Researcher: The target is Entamoeba ubiquitin-related modifier 1 homolog: MVVKIELSGGLEYDAKTTHFEIEIGNIKTMRDVIHKIKEIQTGLAPIFTEESVIPGIIVLINDADWELVGMLDSEVHDGDVISLISSIHGG

The starting antibody Fv is: VH: QVQLLQGGAGLLKPSETLSLTCAVYGGSFIHNHLSWIRQPPGKGLEWIGEILSTRSINYNPSLESRISISVDTSKNQVFLRVRFVTAADTAVYFCSGIFFEGGPDGALYIWGQGTMVTVSS VL: DIVMTQSPLSLPVTPGEPASISCRSSQSHLDSDGDKFLVWYLQKPGQAPHLLIYLVSKRASGVPGRFSGSGSGTDFTLKISRVEVEDVGVYYCMQESPGTNTFGQGTKLEIK

Backbone model:
């Protein structure tokens, strides 16, 4: 089971890639996805706060803002696309 | 126009600590990526480390035990320290940054002028 | 541990002729399907390096159209369609990877 992470708005330069995948064992929520992102891409860790993301970061789950589907508690499924977008760089 | 201006001492004795500065003018480093690179005389480029726009820091594993990168946001400056220098640390040291200008594909990779550092034998 | 290997290391060229420089990564970045972060720099004699190409194929602002970058997987190429005298210097590729950046050894381009 795979979740796809897409990066834009400058985050791709911090992560040195525009995409990567997370293979899922017991991943069930965005909280679990974020823990895995922090392991794989330690340079992105500071964009995530205890409850959300820092100002200027947009989180989409299948093109929908994660606020609409439960933020950290949103369920994730095989083939889901998670977009992390920085609006800080104007891009 | 963004410029990177470098400062710091150029002549060191073995075992001393190298300290270099990189000041950003004409832009802000707060949301930008900066790196340190060095070049021994007559040799190629070696990446030392970077501070990401997220403020995470990555180091070259071969140097990690001896180096630190830090920032002073009030002065718009990035610093490099290299501890316990030897003659092998003699090189020109560059800072470099990635800045965004004028739209989604407008990444600029800007280099400082370089600082020659000589470690006496 | 990524090694970037450039070929050739020395490239004498007659002005007006094409030139091609190869950069090979020791590792395929198979866990990334997005654009590769591969950069080409030129270091002219006595100067700091400056950007030619980023993201494999994007020309930096102000870089002449005779420069082009291409490649995928582990193999990347910088081409100069018609070399000019001002193109002399050392060309470096650099791969940007999570947690580290790696330079190639450099290719010295010189006029015959």
């Amino acid at each position: 089971m795979v979740v796809k992470i897409e990066l834009s708005g400058g985050l791709e330069y911090d992560a040195k890639t525009t995409h990567f995948e997370i293979e899922i064992g017991n991943i069930k929520t965005m909280r679990d996805v974020i823990h895995k992102i922090k392991e794989i891409q330690t340079g992105l860790a500071p964009i995530f706060t205890e409850e959300s993301v820092i100002p200027g970061i947009i989180v989409l789950i299948n093109d929908a803002d994660w606020e609409l589907v439960g933020m950290l508690d949103s369920e994730v499924h095989d083939g889901d696309v998670i977009s992390l977008i920085s609006s800080i760089h104007g891009g | 126009q963004v410029q990177l201006l470098q400062g710091g001492a150029g002549l060191l004795k073995p075992s001393e600590t190298l300290s270099l500065t990189c000041a950003v003018y004409g832009g802000s480093f707060i949301h930008n990526h900066l790196s340190w690179i060095r070049q021994p005389p007559g040799k190629g480029l070696e990446w030392i480390g970077e501070i990401l726009s997220t403020r995470s820091i990555n180091y070259n594993p071969s140097l990690e035990s001896r180096i630190s990168i830090s920032v002073d946001t009030s002065k718009n400056q990035v610093f490099l320290r290299v501890r316990f220098v030897t003659a092998a640390d003699t090189a020109v040291y560059f800072c470099s940054g990635i800045f965004f200008e004028g739209g989604p594909d407008g990444a600029l990779y800007i280099w400082g002028q370089g600082t020659m550092v000589t470690v006496s034998s | 541990d990524i090694v970037m290997t450039q070929s050739p290391l020395s490239l004498p060229v007659t002005p007006g002729e094409p030139a091609s420089i190869s950069c090979r990564s020791s590792q395929s970045h198979l866990d990334s399907d997005g654009d590769k972060f591969l950069v080409w720099y030129l270091q002219k004699p006595g100067q700091a390096p400056h950007l030619l190409i980023y993201l494999v194929s994007k020309r930096a602002s102000g870089v002449p159209g005779r420069f082009s970058g291409s490649g995928s997987g582990t193999d990347f190429t910088l081409k100069i369609s018609r070399v000019e005298v001002e193109d002399v210097g050392v060309y470096y590729c650099m791969q940007e990877s999570p947690g580290t950046n790696t330079f190639g050894q450099g290719t010295k381009l010189e006029i015959k």

How does it sit?

Modeller: Structures and substitution effects alike are computed, not measured. Numbering is sequential along each chain; binder residues carry VH or VL, and unprefixed residues are the target's.

VH I98, VH F100, VH A107 and VH Y109 gather around Y13, while CDR-H2 meets D14 and G43. K16 forms a salt bridge with VH E50 and contacts CDR-L3. VL F37 lies across E12, Y13 and K16 through T18.

Researcher: What does VH E50->K/L52->N do?

Modeller: Predicted binding is greatly reduced, and no reliable pose emerges. Lysine probably repels K16 where glutamate paired with it, but the leucine resting on D14 and G43 also goes.

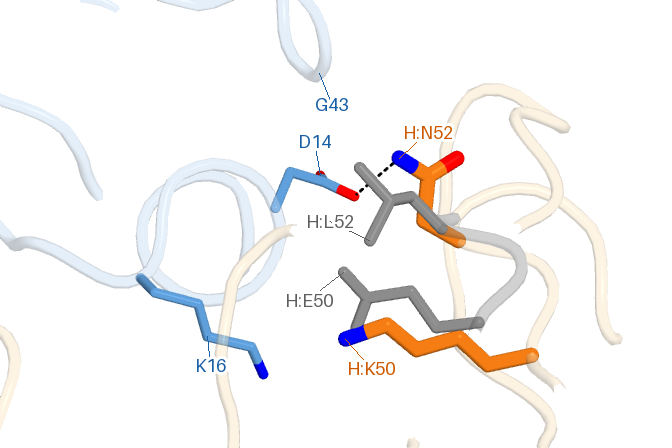
VH E50->K/L52->N near D14, K16 and G43, with old side chains gray, new ones orange and target residues blue. Dashes in these pictures mark polar contacts in a single prediction; the text counts only contacts that most of the models share.

Researcher: And VH S56->T/Y109->N?

Modeller: It underperforms in silico. Threonine still touches G43 but lacks serine's hydrogen bond to its backbone. Asparagine gives up tyrosine's packing against Y13, which also loses VH A107.

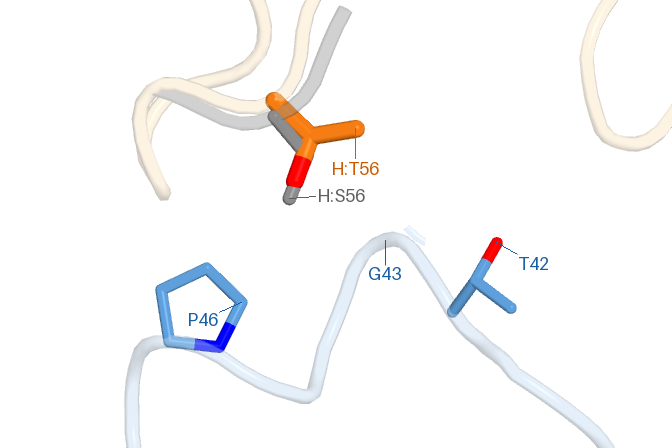
VH S56->T beside T42, G43 and P46.

Researcher: VH F100->W with VL D31->T/D33->P?

Modeller: Predicted binding is essentially unchanged, so the start remains the parent. Tryptophan keeps Y13 and trades H89 for G9 and G10, threonine grazes F20, and proline removes a negative charge near E21. VH Y109 leaves Y13, so gains and losses may cancel.

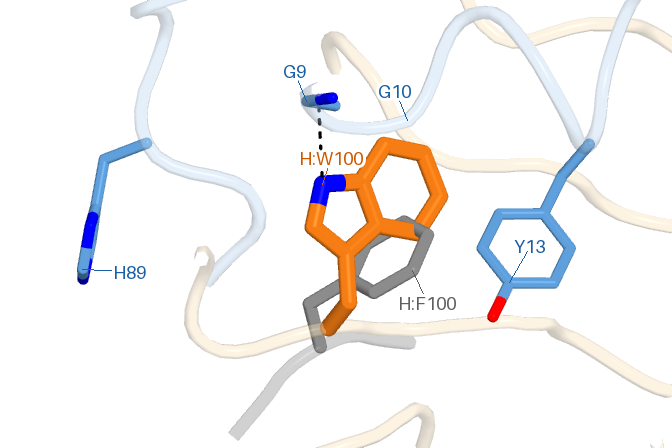
VH F100->W among G9, G10, Y13 and H89.

Researcher: What about VH E50->G with VL F37->W?

Modeller: This mutant is a poorer predicted binder. Glycine forfeits the K16 salt bridge, and CDR-L3's hydrogen bonds to that lysine disappear. New bonds from tryptophan to the K16 backbone and from VL D33 to T18 apparently cannot compensate.

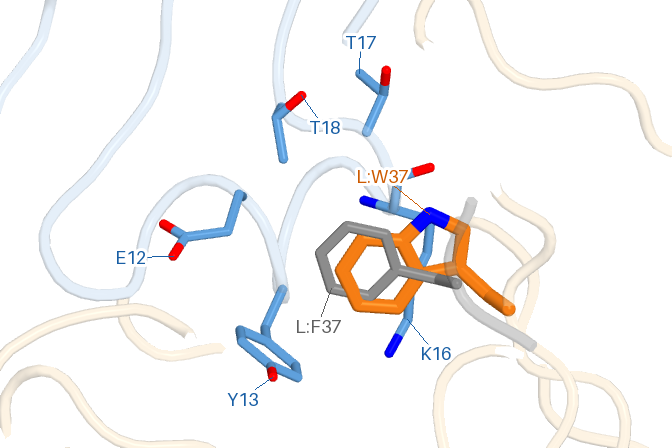
VL F37->W against E12, Y13 and K16 through T18.

Researcher: VH S53->Y/I98->L with VL F37->V?

Modeller: It comes out far behind in the prediction. Tyrosine reaches I88 and H89 but sacrifices serine's hydrogen bonds to D14. Leucine retains Y13, while the small valine loses E12, T17 and T18. Either loss could matter.

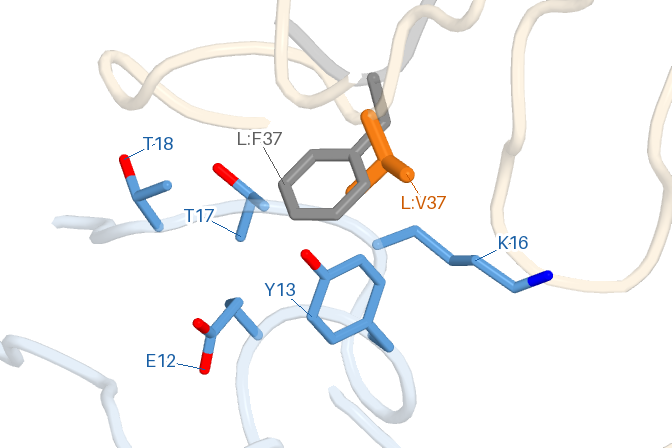
VL F37->V against E12, Y13 and K16 through T18.

Researcher: VL S97->I/P98->K?

Modeller: The pair is predicted to destabilize the complex severely, leaving its arrangement uncertain. In the parent, serine's backbone bonds to K16 and proline rests against it. Another positive charge there is plausibly unfavorable.

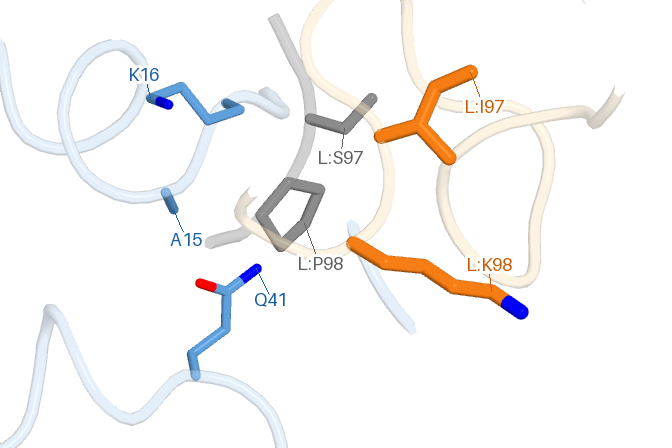
VL S97->I/P98->K overlaid on the parent's pose near A15, K16 and Q41.

Researcher: VH I98->F with VL S97->E?

Modeller: Predicted binding is reduced. Phenylalanine keeps the Y13 contact and glutamate the backbone bond to K16, but VH A107 and VH Y109 lose Y13. The larger ring may displace its neighbors.

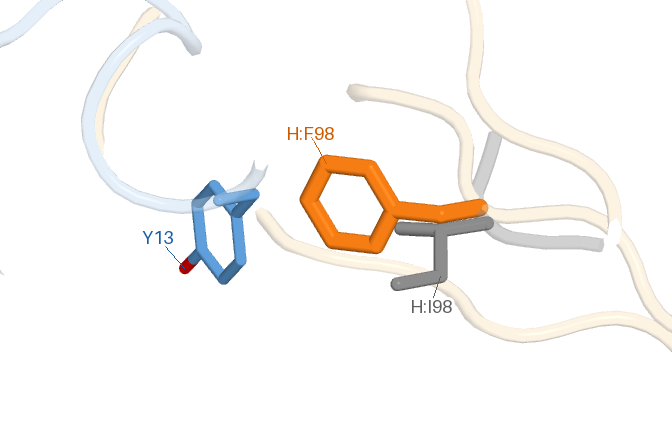
VH I98->F beside Y13.

Researcher: How does VH S53->A fare?

Modeller: It outperforms the parent in silico and replaces it. Serine's hydroxyl bond to D14 goes, but the backbone bond stays and alanine meets H89. VH H33 and VH T54 gain contacts with D14, and VH H31 bonds backbone to backbone with G90. A methyl group seems to let these loops settle better.

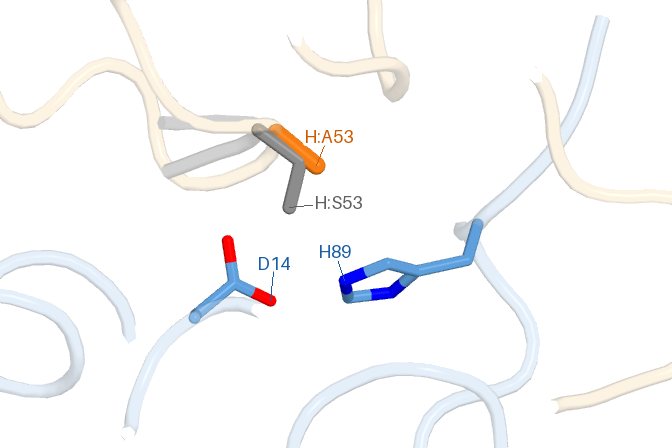
VH S53->A with D14 and H89.

Researcher: VH P104->Y with VL N101->D?

Modeller: It comes out behind in the prediction. Aspartate turns a hydrogen bond with K16 into a salt bridge, yet VH H31 loses H89 and G90. Tyrosine only brushes G9 and S86, as proline did E12 and Y13. An added charge pair does not guarantee a net gain.

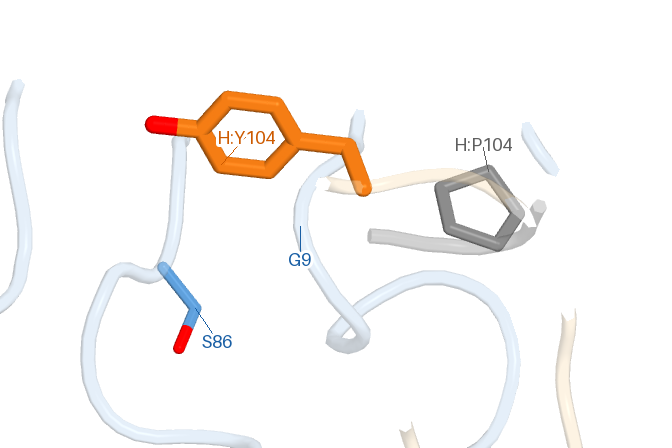
VH P104->Y near G9 and S86, with the parent overlaid on the new pose.

Researcher: VH H33->Q/T54->S with VL E96->M?

Modeller: This is a poorer predicted binder. Glutamine keeps a hydrogen bond to D14, and methionine still touches K16. Serine lacks threonine's methyl and its packing against D14 and I47, which may contribute, as may the lost bond between VH H31 and G90.

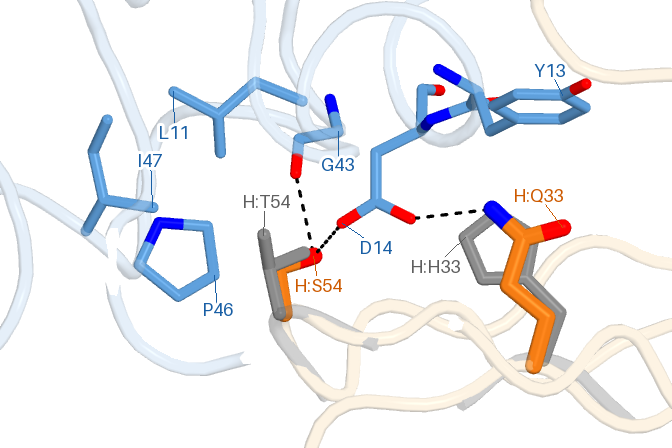
VH H33->Q/T54->S near Y13, D14, G43, P46 and I47.

Researcher: VH E50->D/L52->W with VL P98->N?

Modeller: It underperforms badly in silico, with no dependable pose. The shorter acid may miss K16, tryptophan may crowd D14 where leucine fitted, and the proline against K16 is gone. These effects cannot be separated.

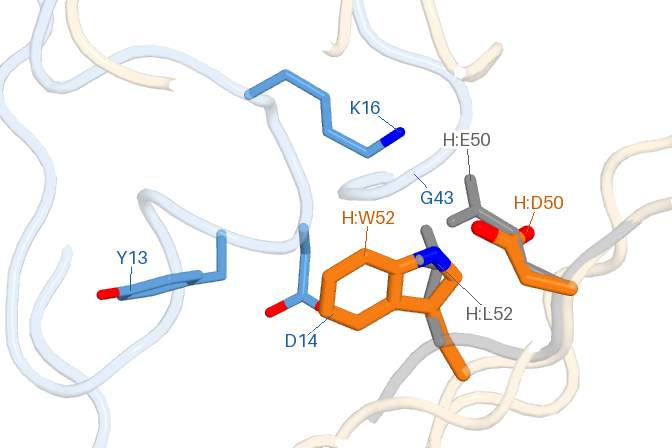
VH E50->D/L52->W overlaid on the parent's pose near Y13, D14, K16 and G43.

Researcher: And VH S56->Y/A107->P?

Modeller: Predicted binding is improved, and both substitutions carry forward. Tyrosine lies against T42, G43 and P46, which serine only skimmed in the parent. Proline likewise firms up alanine's faint contact with Y13. Both plausibly fill loosely packed space.

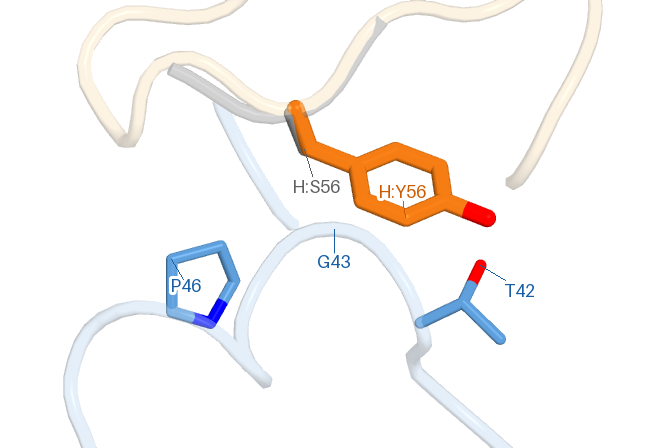
VH S56->Y beside T42, G43 and P46.

Researcher: VH A53->V?

Modeller: Predicted binding is sharply reduced. Valine keeps the backbone bond to D14 but contacts G10 instead of H89, and VH H31 loses contacts along H89, G90 and G91. The site appears too tight for a branched side chain.

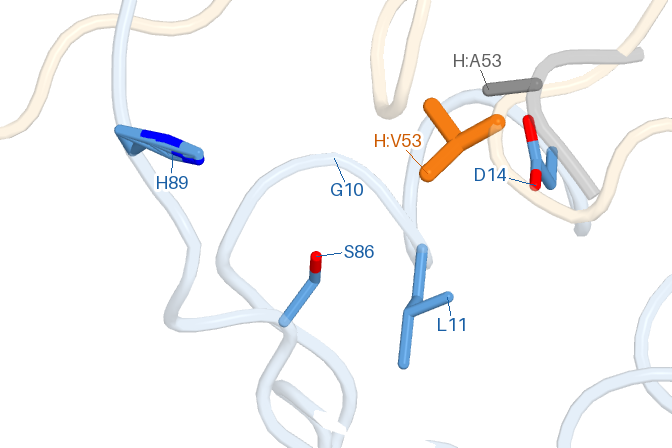
VH A53->V among G10, L11, D14, S86 and H89.

Researcher: VH R55->G with VL H29->R/S97->A?

Modeller: This mutant comes out ahead in the prediction and becomes the parent. Alanine preserves the backbone bond to K16, and the other positions have no steady target contact before or after. Their own contacts do not explain the gain, though new hydrogen bonds from VL D33 to T17 and T18 suggest an indirect effect.

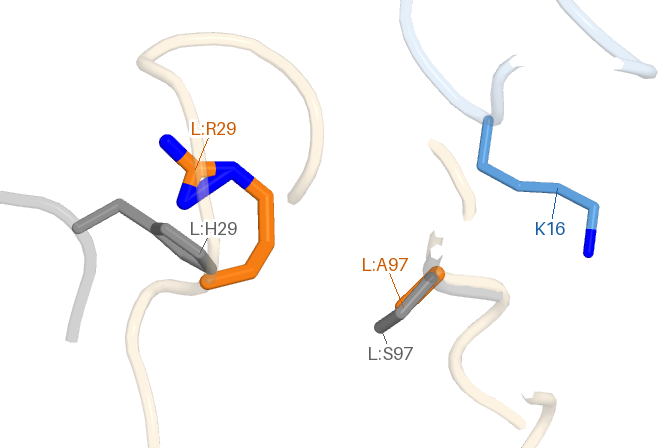
VL H29->R/S97->A shown with K16.

Researcher: VH I30->H/L52->S/F100->S?

Modeller: It is a far poorer predicted binder and cannot be placed reliably. Isoleucine only grazed G91, but leucine covered D14 and G43, and phenylalanine covered G10, Y13 and H89. Small polar serines probably cannot replace that packing.

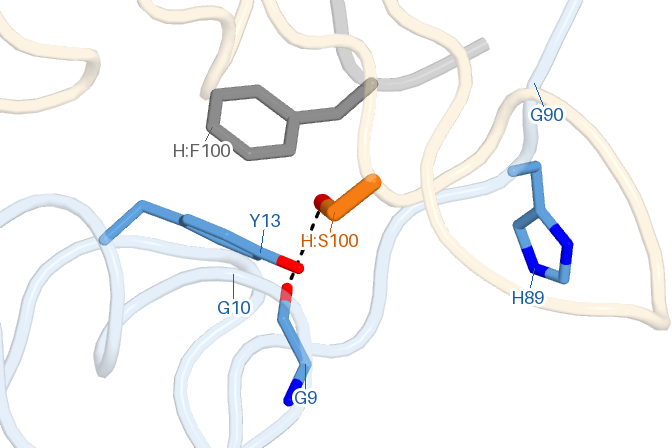
VH F100->S near G10, Y13 and H89.

Researcher: VH T54->S/Y56->A with VL E96->M?

Modeller: It falls far behind in the prediction. Serine again loses packing against D14 and I47, alanine loses T42, and CDR-H1 lets go of G90, although methionine adds Y13. Removing the tyrosine ring may deepen the loss seen earlier with the other two substitutions, but the backgrounds differ.

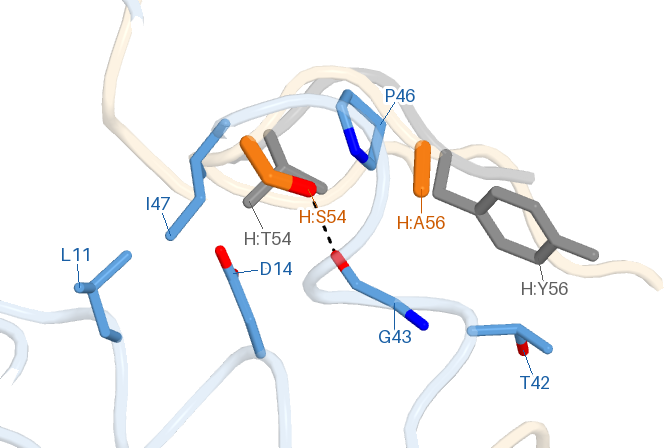
VH T54->S/Y56->A near D14, T42, G43, P46 and I47.

Researcher: What about VH F100->I?

Modeller: It underperforms the parent in silico. Isoleucine touches G10, Y13 and H89 just as phenylalanine does, so the contacts alone do not explain it. A flat aromatic ring may fit better against those target rings.

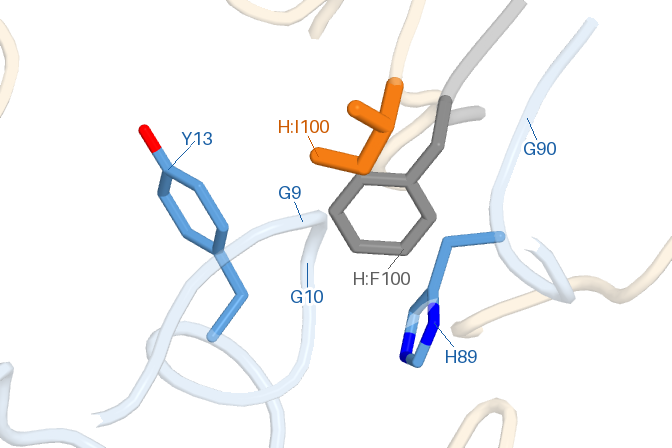
VH F100->I near G10, Y13 and H89.

Researcher: Which design is best overall?

Modeller: The one carrying VH S53->A/R55->G/S56->Y/A107->P and VL H29->R/S97->A. It is a far better predicted binder than the start, with a confidently modelled interface: VH: QVQLLQGGAGLLKPSETLSLTCAVYGGSFIHNHLSWIRQPPGKGLEWIGEILATGYINYNPSLESRISISVDTSKNQVFLRVRFVTAADTAVYFCSGIFFEGGPDGPLYIWGQGTMVTVSS VL: DIVMTQSPLSLPVTPGEPASISCRSSQSRLDSDGDKFLVWYLQKPGQAPHLLIYLVSKRASGVPGRFSGSGSGTDFTLKISRVEVEDVGVYYCMQEAPGTNTFGQGTKLEIK

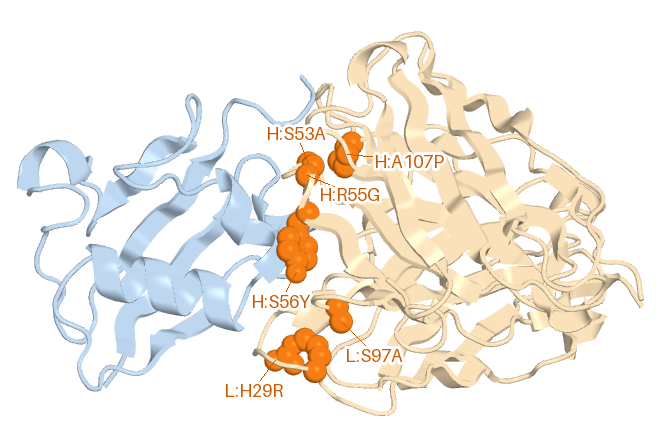
The final complex, with the target pale blue, the binder pale orange and substituted side chains as orange spheres.

Researcher: What does this target want from a binder?

Modeller: The predictions favor enclosing K16 with the VH E50 salt bridge, VL P98 packing, and hydrogen bonds from VL N101 and the VL A97 backbone. Around Y13 they favor aromatic VH F100 and VL F37, with compact VH P107. Across D14 and the surface from T42 to I47, they favor hydrophobic VH L52, tiny VH A53, methyl-bearing VH T54 and broad VH Y56. At the edges, VH H31 holds the target's tail and VL D33 bonds to T17 and T18.

Single substitutions argue most clearly against valine or serine at VH 53 and isoleucine at VH 100. Combined mutants also suggest avoiding positive charge beside K16, the loss of its glutamate partner, and shrinking the side chains that cover Y13 and G43.